Interviewer: The target is RelE, the toxin of a bacterial toxin-antitoxin addiction module, and the binder is a nanobody, with each chain numbered sequentially.

Target: MYTVDYTRQALKTHSKLPRNIALQIREKMADITEDPYAQHGNVTKLQNRAGYGLRVGDWRVIYNIDRGKTIIIVIKIGTRGEVYR

Starting nanobody: EVQLVESGGGVVQPGGSLRLSCAASGFTFSKSYMEWVRQAPGKGPEWVSSISYDGSQKLYADSVKGRFTISRDNSKNTLYLQMNSLRPEDTALYYCARGIYFRNPALYELFVYSSQGTLVTVSS

Predicted starting complex, target first:
Amino acid sequence: MYTVDYTRQALKTHSKLPRNIALQIREKMADITEDPYAQHGNVTKLQNRAGYGLRVGDWRVIYNIDRGKTIIIVIKIGTRGEVYR
Amino acid sequence: EVQLVESGGGVVQPGGSLRLSCAASGFTFSKSYMEWVRQAPGKGPEWVSSISYDGSQKLYADSVKGRFTISRDNSKNTLYLQMNSLRPEDTALYYCARGIYFRNPALYELFVYSSQGTLVTVSS
């Protein structure tokens, strides 16, 4: 069973999200934690850095998977332009 | 669309019992971790209990351990919470949800409800 943790920056951004976006992210993260290495819609592996990008509308959730500790770490949440820079 | 409908709440005296139910649809219930989260008046969400997809692992907050029992029936897409030895501090709206087991309990401030919950009131 994978647990989820947030960086301080990601937590701060998530707490200010619109309710509908926060709910959608929660549902997608539930899918991901059930089978982190399966193919998930709106998830891509990042090309030039470790981790994955989840797309929800104009928002992007950057996360990484620590297989050894069975942890998913949400690193950054932001809009498309902000999160990949 | 994920839909979760809680029921079984009510008014009970301290020491009483209630059994909550949660009817689930819109996702593969039998492959999902499930959890109960409660919110007391004027307070933030508090994690109560989680259960693995096959029921082999059950976790409880220290405040409810030994008094509450989580269970599931995958053939009926239903989650349950048996609450015994109820105390006034158990008074809250109770929500079921697909499980995201946050490593830090403070992260349950991020919990967002998609349902109305079921109200449990424990008072003399």

Where does the nanobody sit?

Designer: Along RelE's N-terminal strand and the neighboring helices. Its long CDR3 loop pairs backbone to backbone with target V4 and covers a largely hydrophobic patch, with salt bridges to target R26, D31 and E34 alongside. All structures and binding outcomes here are computed, with nothing measured experimentally.

Interviewer: With that as the baseline, would Y33F/Y101R/F102Y/L110I make the binder better?

Designer: Probably, yes, and it becomes the baseline. Y102 still lies against target V4, and its hydroxyl allows a hydrogen bond to target R26. R101 keeps the backbone pairing but leaves target M1, which F33 still touches. I110 stays on target Y6, L11 and H14, losing S15. The new hydrogen bond may help, but no change can be credited alone.

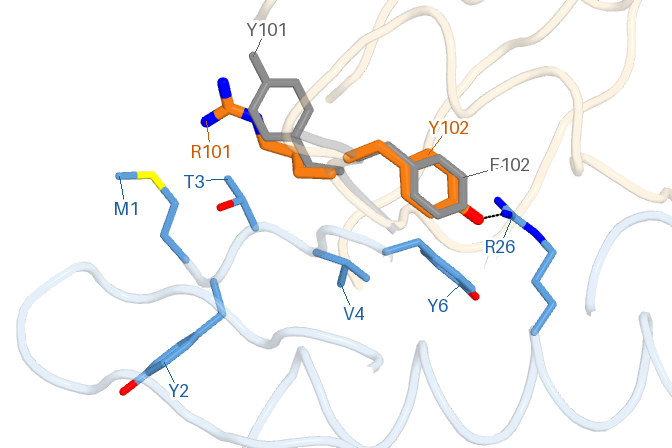
Y101R and F102Y near target T3, V4 and R26, with old side chains gray, new ones orange and target residues blue. Throughout, dashed lines are the polar contacts of just the one model drawn; the text follows the consensus of the predictions, so the two can differ.

Interviewer: If I introduce K58T, does binding go down?

Designer: No, predicted binding holds steady. Neither side chain makes lasting contact with RelE, which probably explains it. The baseline keeps K58.

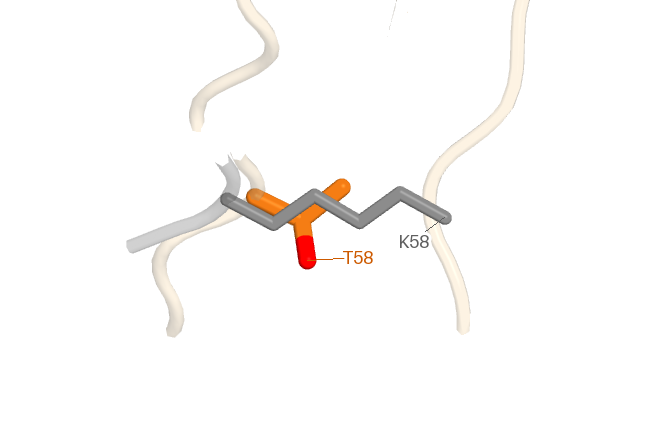
K58T, with no target residue near enough to draw.

Interviewer: What is the net effect of R98K?

Designer: No net effect is predicted, so R98 stays. Lysine keeps the backbone hydrogen bond to target R26 and the salt bridge to D31, but loses target A30 and E34. That glutamate also trades its hydrogen bond with binder S32 for a backbone one with binder F33. Keeping the positive charge may be enough.

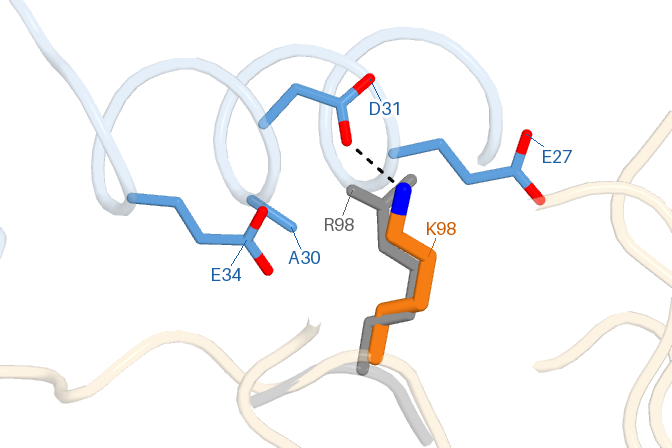
R98K beside target E27, A30, D31 and E34.

Interviewer: Would L107Y improve the binder?

Designer: Probably, yes, and it joins the baseline. Leucine rests on target Y6 and L11. Tyrosine keeps both, and also packs against and hydrogen-bonds to target D5. Nearby, binder Y102 gains target Y6, and binder I110 gains target S15. A ring with a polar tip seems to suit this hydrophobic patch with its acidic edge.

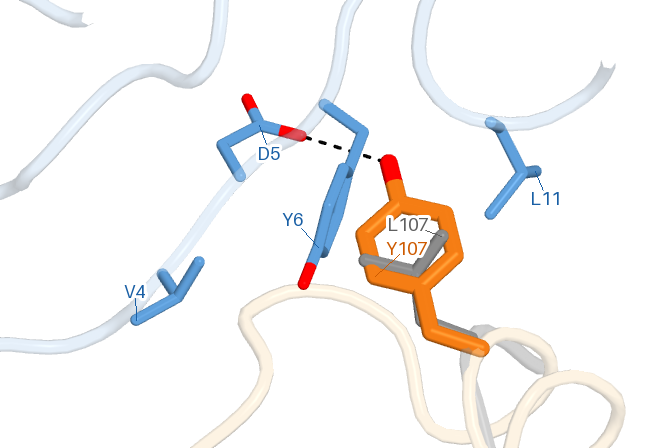
L107Y beside target D5, Y6 and L11.

Interviewer: Does binding go down with I100R/I110Q/Y113D?

Designer: Yes, predicted binding drops sharply, and the nanobody cannot be placed reliably. In the baseline, I100 nestles among target V4, R26, M29 and A30, I110 covers the patch around target L11, and Y113 lies against target R19. Burying charged or polar groups there is probably costly, though their separate effects are unknown.

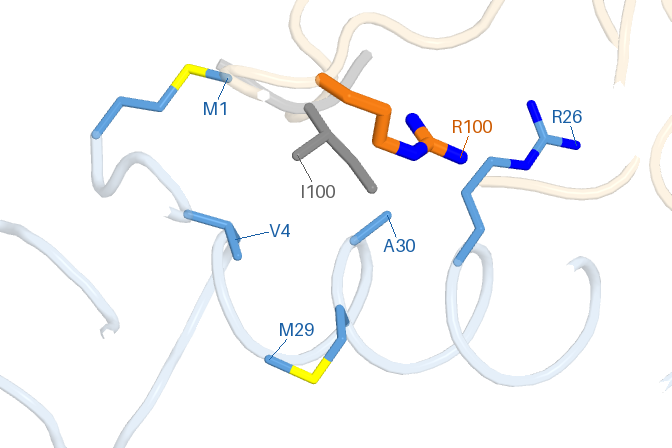
I100R among target V4, R26, M29 and A30.

Interviewer: What is the net effect of R101Y/Y102F/A106S/Y107L?

Designer: A large predicted loss. F102 cannot hydrogen-bond to target R26, and L107 gives up target D5. Y101 regains target M1, while position 106 has no stable contact either way. Losing the hydroxyls at 102 and 107 is a plausible cause.

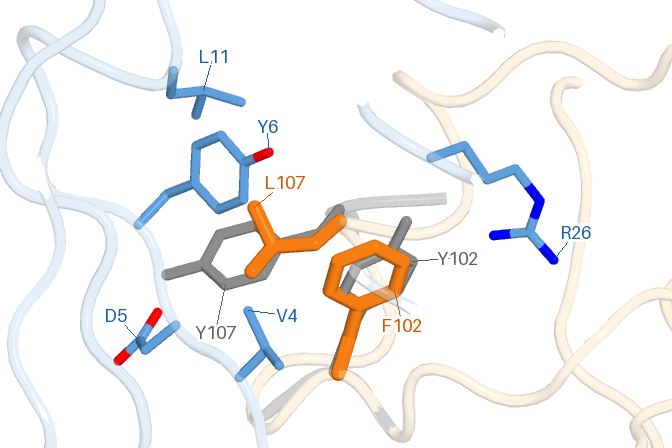
Y107L and Y102F near target D5, Y6 and R26.

Interviewer: Would F33Y/E35D/G99Y make it better?

Designer: Probably not; it looks far worse. Binder E35 forms a salt bridge with target R26 that the shorter aspartate apparently cannot reach, and binder Y102 loses its hydrogen bond to the same arginine. Both new tyrosines touch target M1. I suspect the weakened hold on R26, although replacing a glycine could also strain the loop.

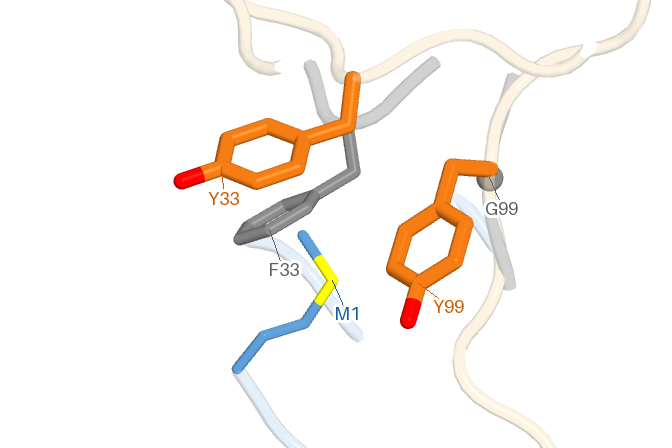
F33Y and G99Y beside target M1.

Interviewer: So if I introduce E109Q, does binding fall?

Designer: No, it is expected to hold steady. Either residue only grazes target L11, so the charge seems unimportant. Binder S114 slips off target L23 at no evident cost. E109 stays.

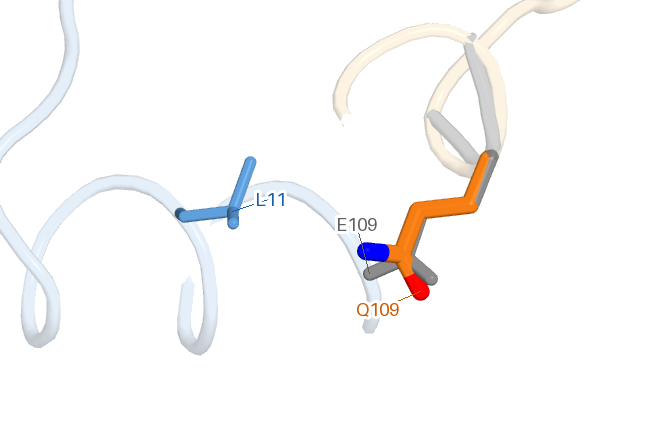
E109Q near target L11.

Interviewer: What does R101Y/Y102F/Y107L do overall?

Designer: It gives a large net loss in modelled binding. Again the hydrogen bonds from 102 and 107 to target R26 and D5 disappear, and Y101's contact with target M1 does not compensate. With A106 untouched, this shows that the earlier loss does not require A106S.

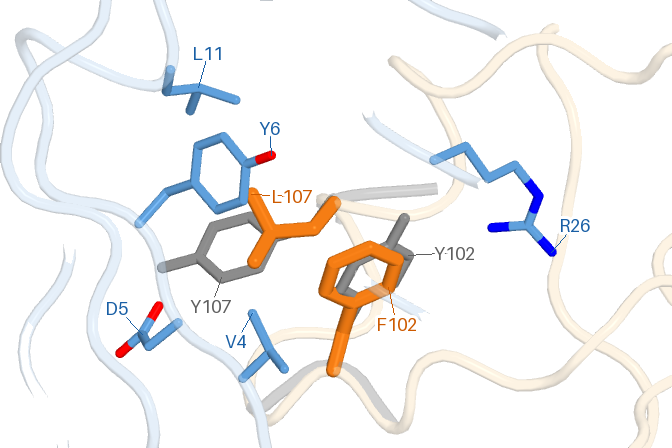
Y107L and Y102F with target V4, D5, L11 and R26.

Interviewer: Would K31R/S52N/P105L make the binder better?

Designer: Probably, yes, and all three enter the baseline. R31 only brushes target E34, as the lysine does, and positions 52 and 105 make no persistent contact before or after. The contacts do not explain this gain.

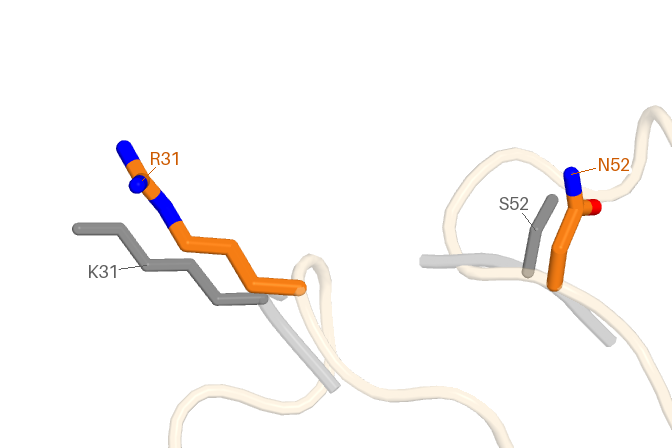
K31R and S52N, with no target residue close enough to show.

Interviewer: If I introduce R98S/G99N/Y102H, does binding go down?

Designer: Yes, the prediction falls steeply, with no trustworthy arrangement of the complex. In this baseline, R98 forms salt bridges with target E27, D31 and E34, and serine, unlike lysine, has no charge to offer them. Asparagine adds bulk near target M1, and histidine is a more polar partner for target V4 and Y6. Any of these could contribute.

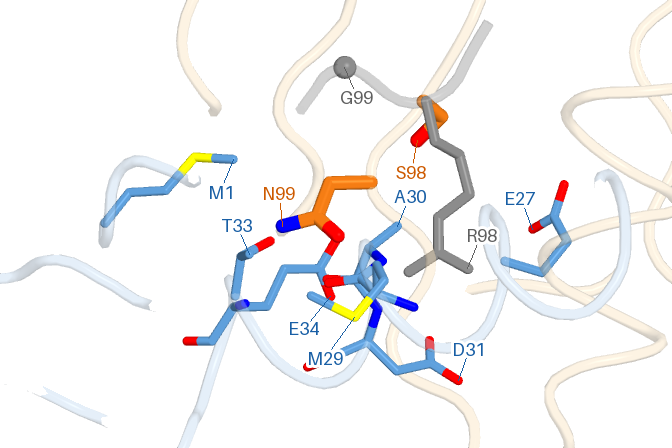
R98S and G99N laid onto the earlier design's pose, near target M1, E27, D31 and E34.

Interviewer: What is the net effect of Y102F/Y107L/I110L?

Designer: A large loss in computed binding. F102 keeps target V4 but loses Y6, and L107 loses target D5. L110 touches the same residues as isoleucine, which points toward the tyrosines. However, Y102 shows no hydrogen bond to target R26 in this baseline, so that bond cannot be the whole explanation.

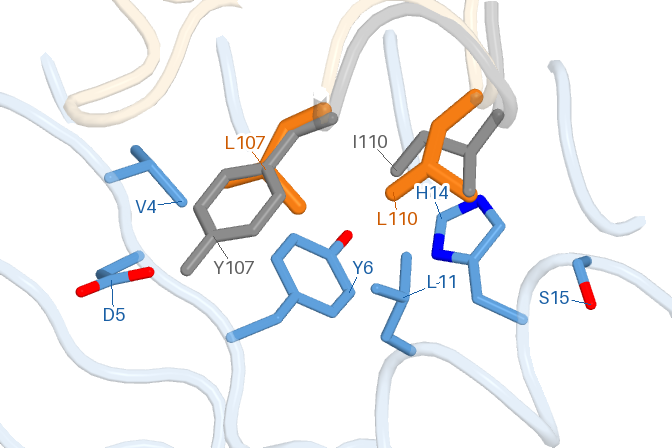
I110L and Y107L beside target D5, Y6, L11 and H14.

Interviewer: Would K58T/R101F/Y102F/I110L be an improvement?

Designer: Probably not; it looks far worse, and the complex is too uncertain to give new contacts. K58T alone looks neutral, so suspicion falls on the loop, which loses a charge beside target T3 and a hydroxyl at 102, and changes shape against target L11. Keeping binder Y107 is apparently not sufficient.

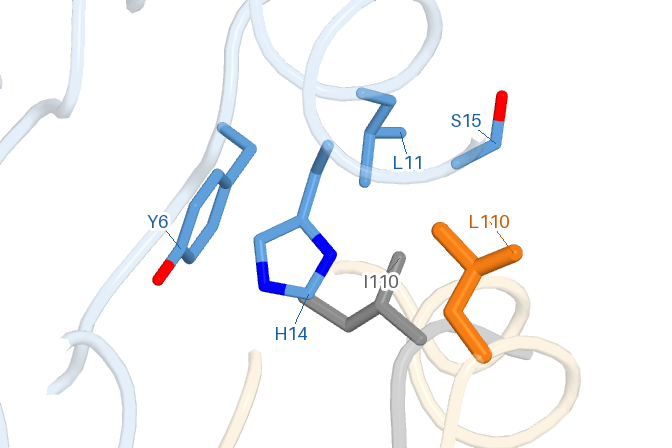
I110L among target Y6, L11, H14 and S15.

Interviewer: Does R98F/Y102W/Y107E/Y113W lower binding?

Designer: Yes, predicted binding drops a long way, and no dependable placement emerges. F98 cannot replace arginine's salt bridges, and E107 would put a negative charge where tyrosine bonds to the acidic target D5. The tryptophans may also crowd target V4 and R19. These are inferences from the baseline's contacts.

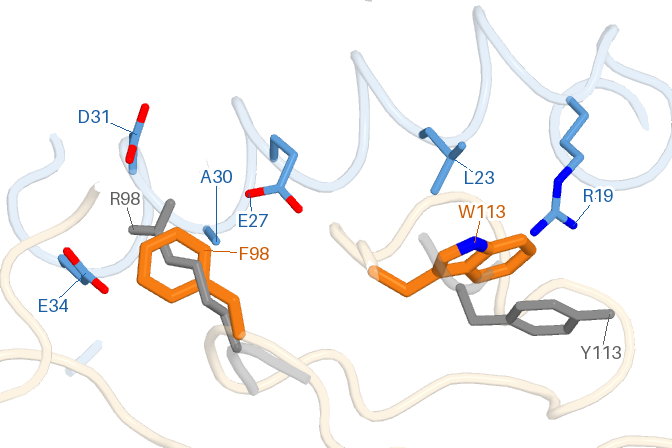
R98F and Y113W laid onto the earlier design's pose, near target R19, L23, D31 and E34.

Interviewer: What is the overall effect of S32A/I100Q/Y107H/Y113E?

Designer: A large predicted loss, again without a reliable structure. Alanine lacks the hydroxyl that S32 can offer target E34, and glutamine brings a polar group into I100's hydrophobic seat. Histidine and glutamate may not reproduce the tyrosines' fit against target D5 and R19, respectively. No single cause stands out.

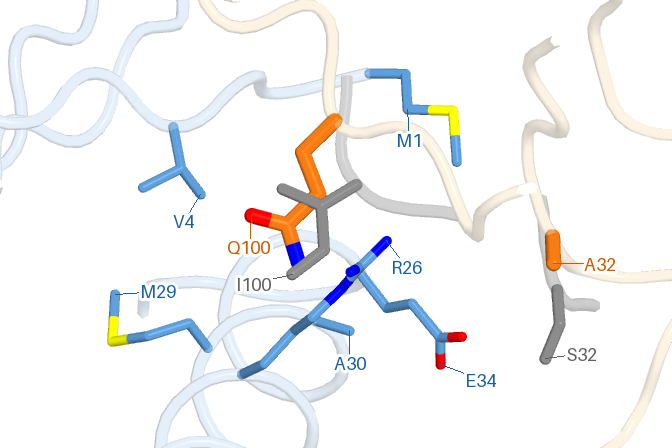
I100Q and S32A near target V4, M29, A30 and E34.

Interviewer: Would I100V make the binder better?

Designer: Probably not; it looks far worse. Valine still touches target V4, M29 and A30 but no longer reaches R26. A new hydrogen bond from binder Y107 to the backbone of target Y6 does not make up for it. Isoleucine's extra carbon probably fills space against the arginine's hydrocarbon stem.

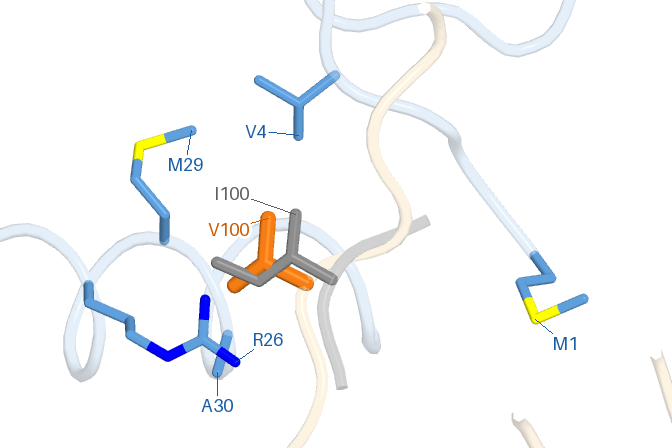
I100V among target V4, R26, M29 and A30.

Interviewer: If I introduce R101P/Y102F/Y107L/I110L, does binding go down?

Designer: Yes, it is predicted to drop heavily. P101 keeps a backbone hydrogen bond to target V4 but swaps target T3 for T33. The other changed positions keep their packing partners, though L107 cannot hydrogen-bond to target D5. That missing bond and proline's rigidity may both matter.

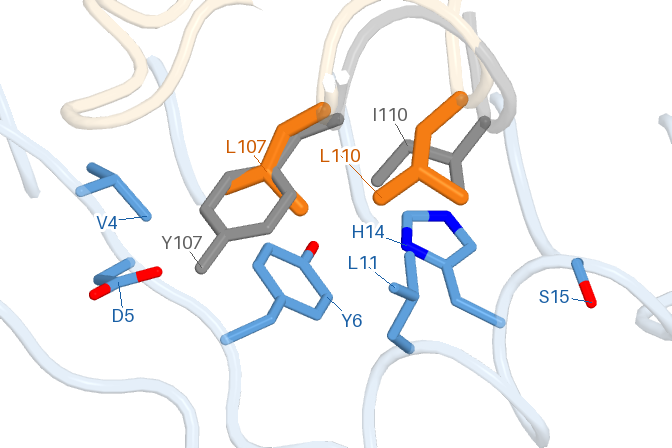
I110L and Y107L with target D5, Y6, L11 and S15.

Interviewer: Which design is best overall?

Designer: The one carrying K31R/Y33F/S52N/Y101R/F102Y/P105L/L107Y/L110I. It is predicted to bind far better than the start, with a confidently modelled interface.

Its sequence: EVQLVESGGGVVQPGGSLRLSCAASGFTFSRSFMEWVRQAPGKGPEWVSSINYDGSQKLYADSVKGRFTISRDNSKNTLYLQMNSLRPEDTALYYCARGIRYRNLAYYEIFVYSSQGTLVTVSS

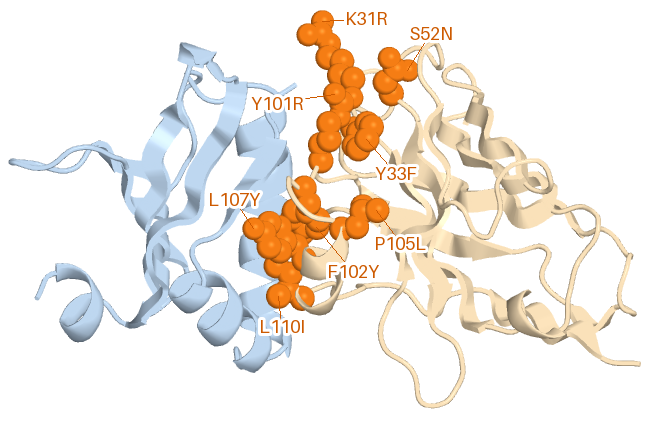
The whole final complex, with RelE pale blue, the nanobody pale orange and side chains that differ from the start as orange spheres.

Interviewer: What does this target want from a binder?

Designer: The predictions favor a loop whose backbone at 101 and 103 pairs with target V4, flanked by closely fitting side chains. The clearest evidence, from single changes, supports isoleucine at 100, reaching target R26, and tyrosine at 107, covering target Y6 and L11 while bonding to D5.

Grouped changes give less direct support to binder R101, Y102 and I110 along the strand and hydrophobic patch, Y113 against target R19, and E35 opposite target R26. Position 98 appears to need a positive charge facing RelE's acidic helix, with arginine or lysine serving. Binder R31, N52 and L105 help as a set for unclear reasons, while 58 and 109 tolerate the changes tried.

The predictions argue against shortening I100, and against combinations that put polar groups into the hydrophobic contacts, remove the salt bridges or replace the tyrosines at 102 and 107.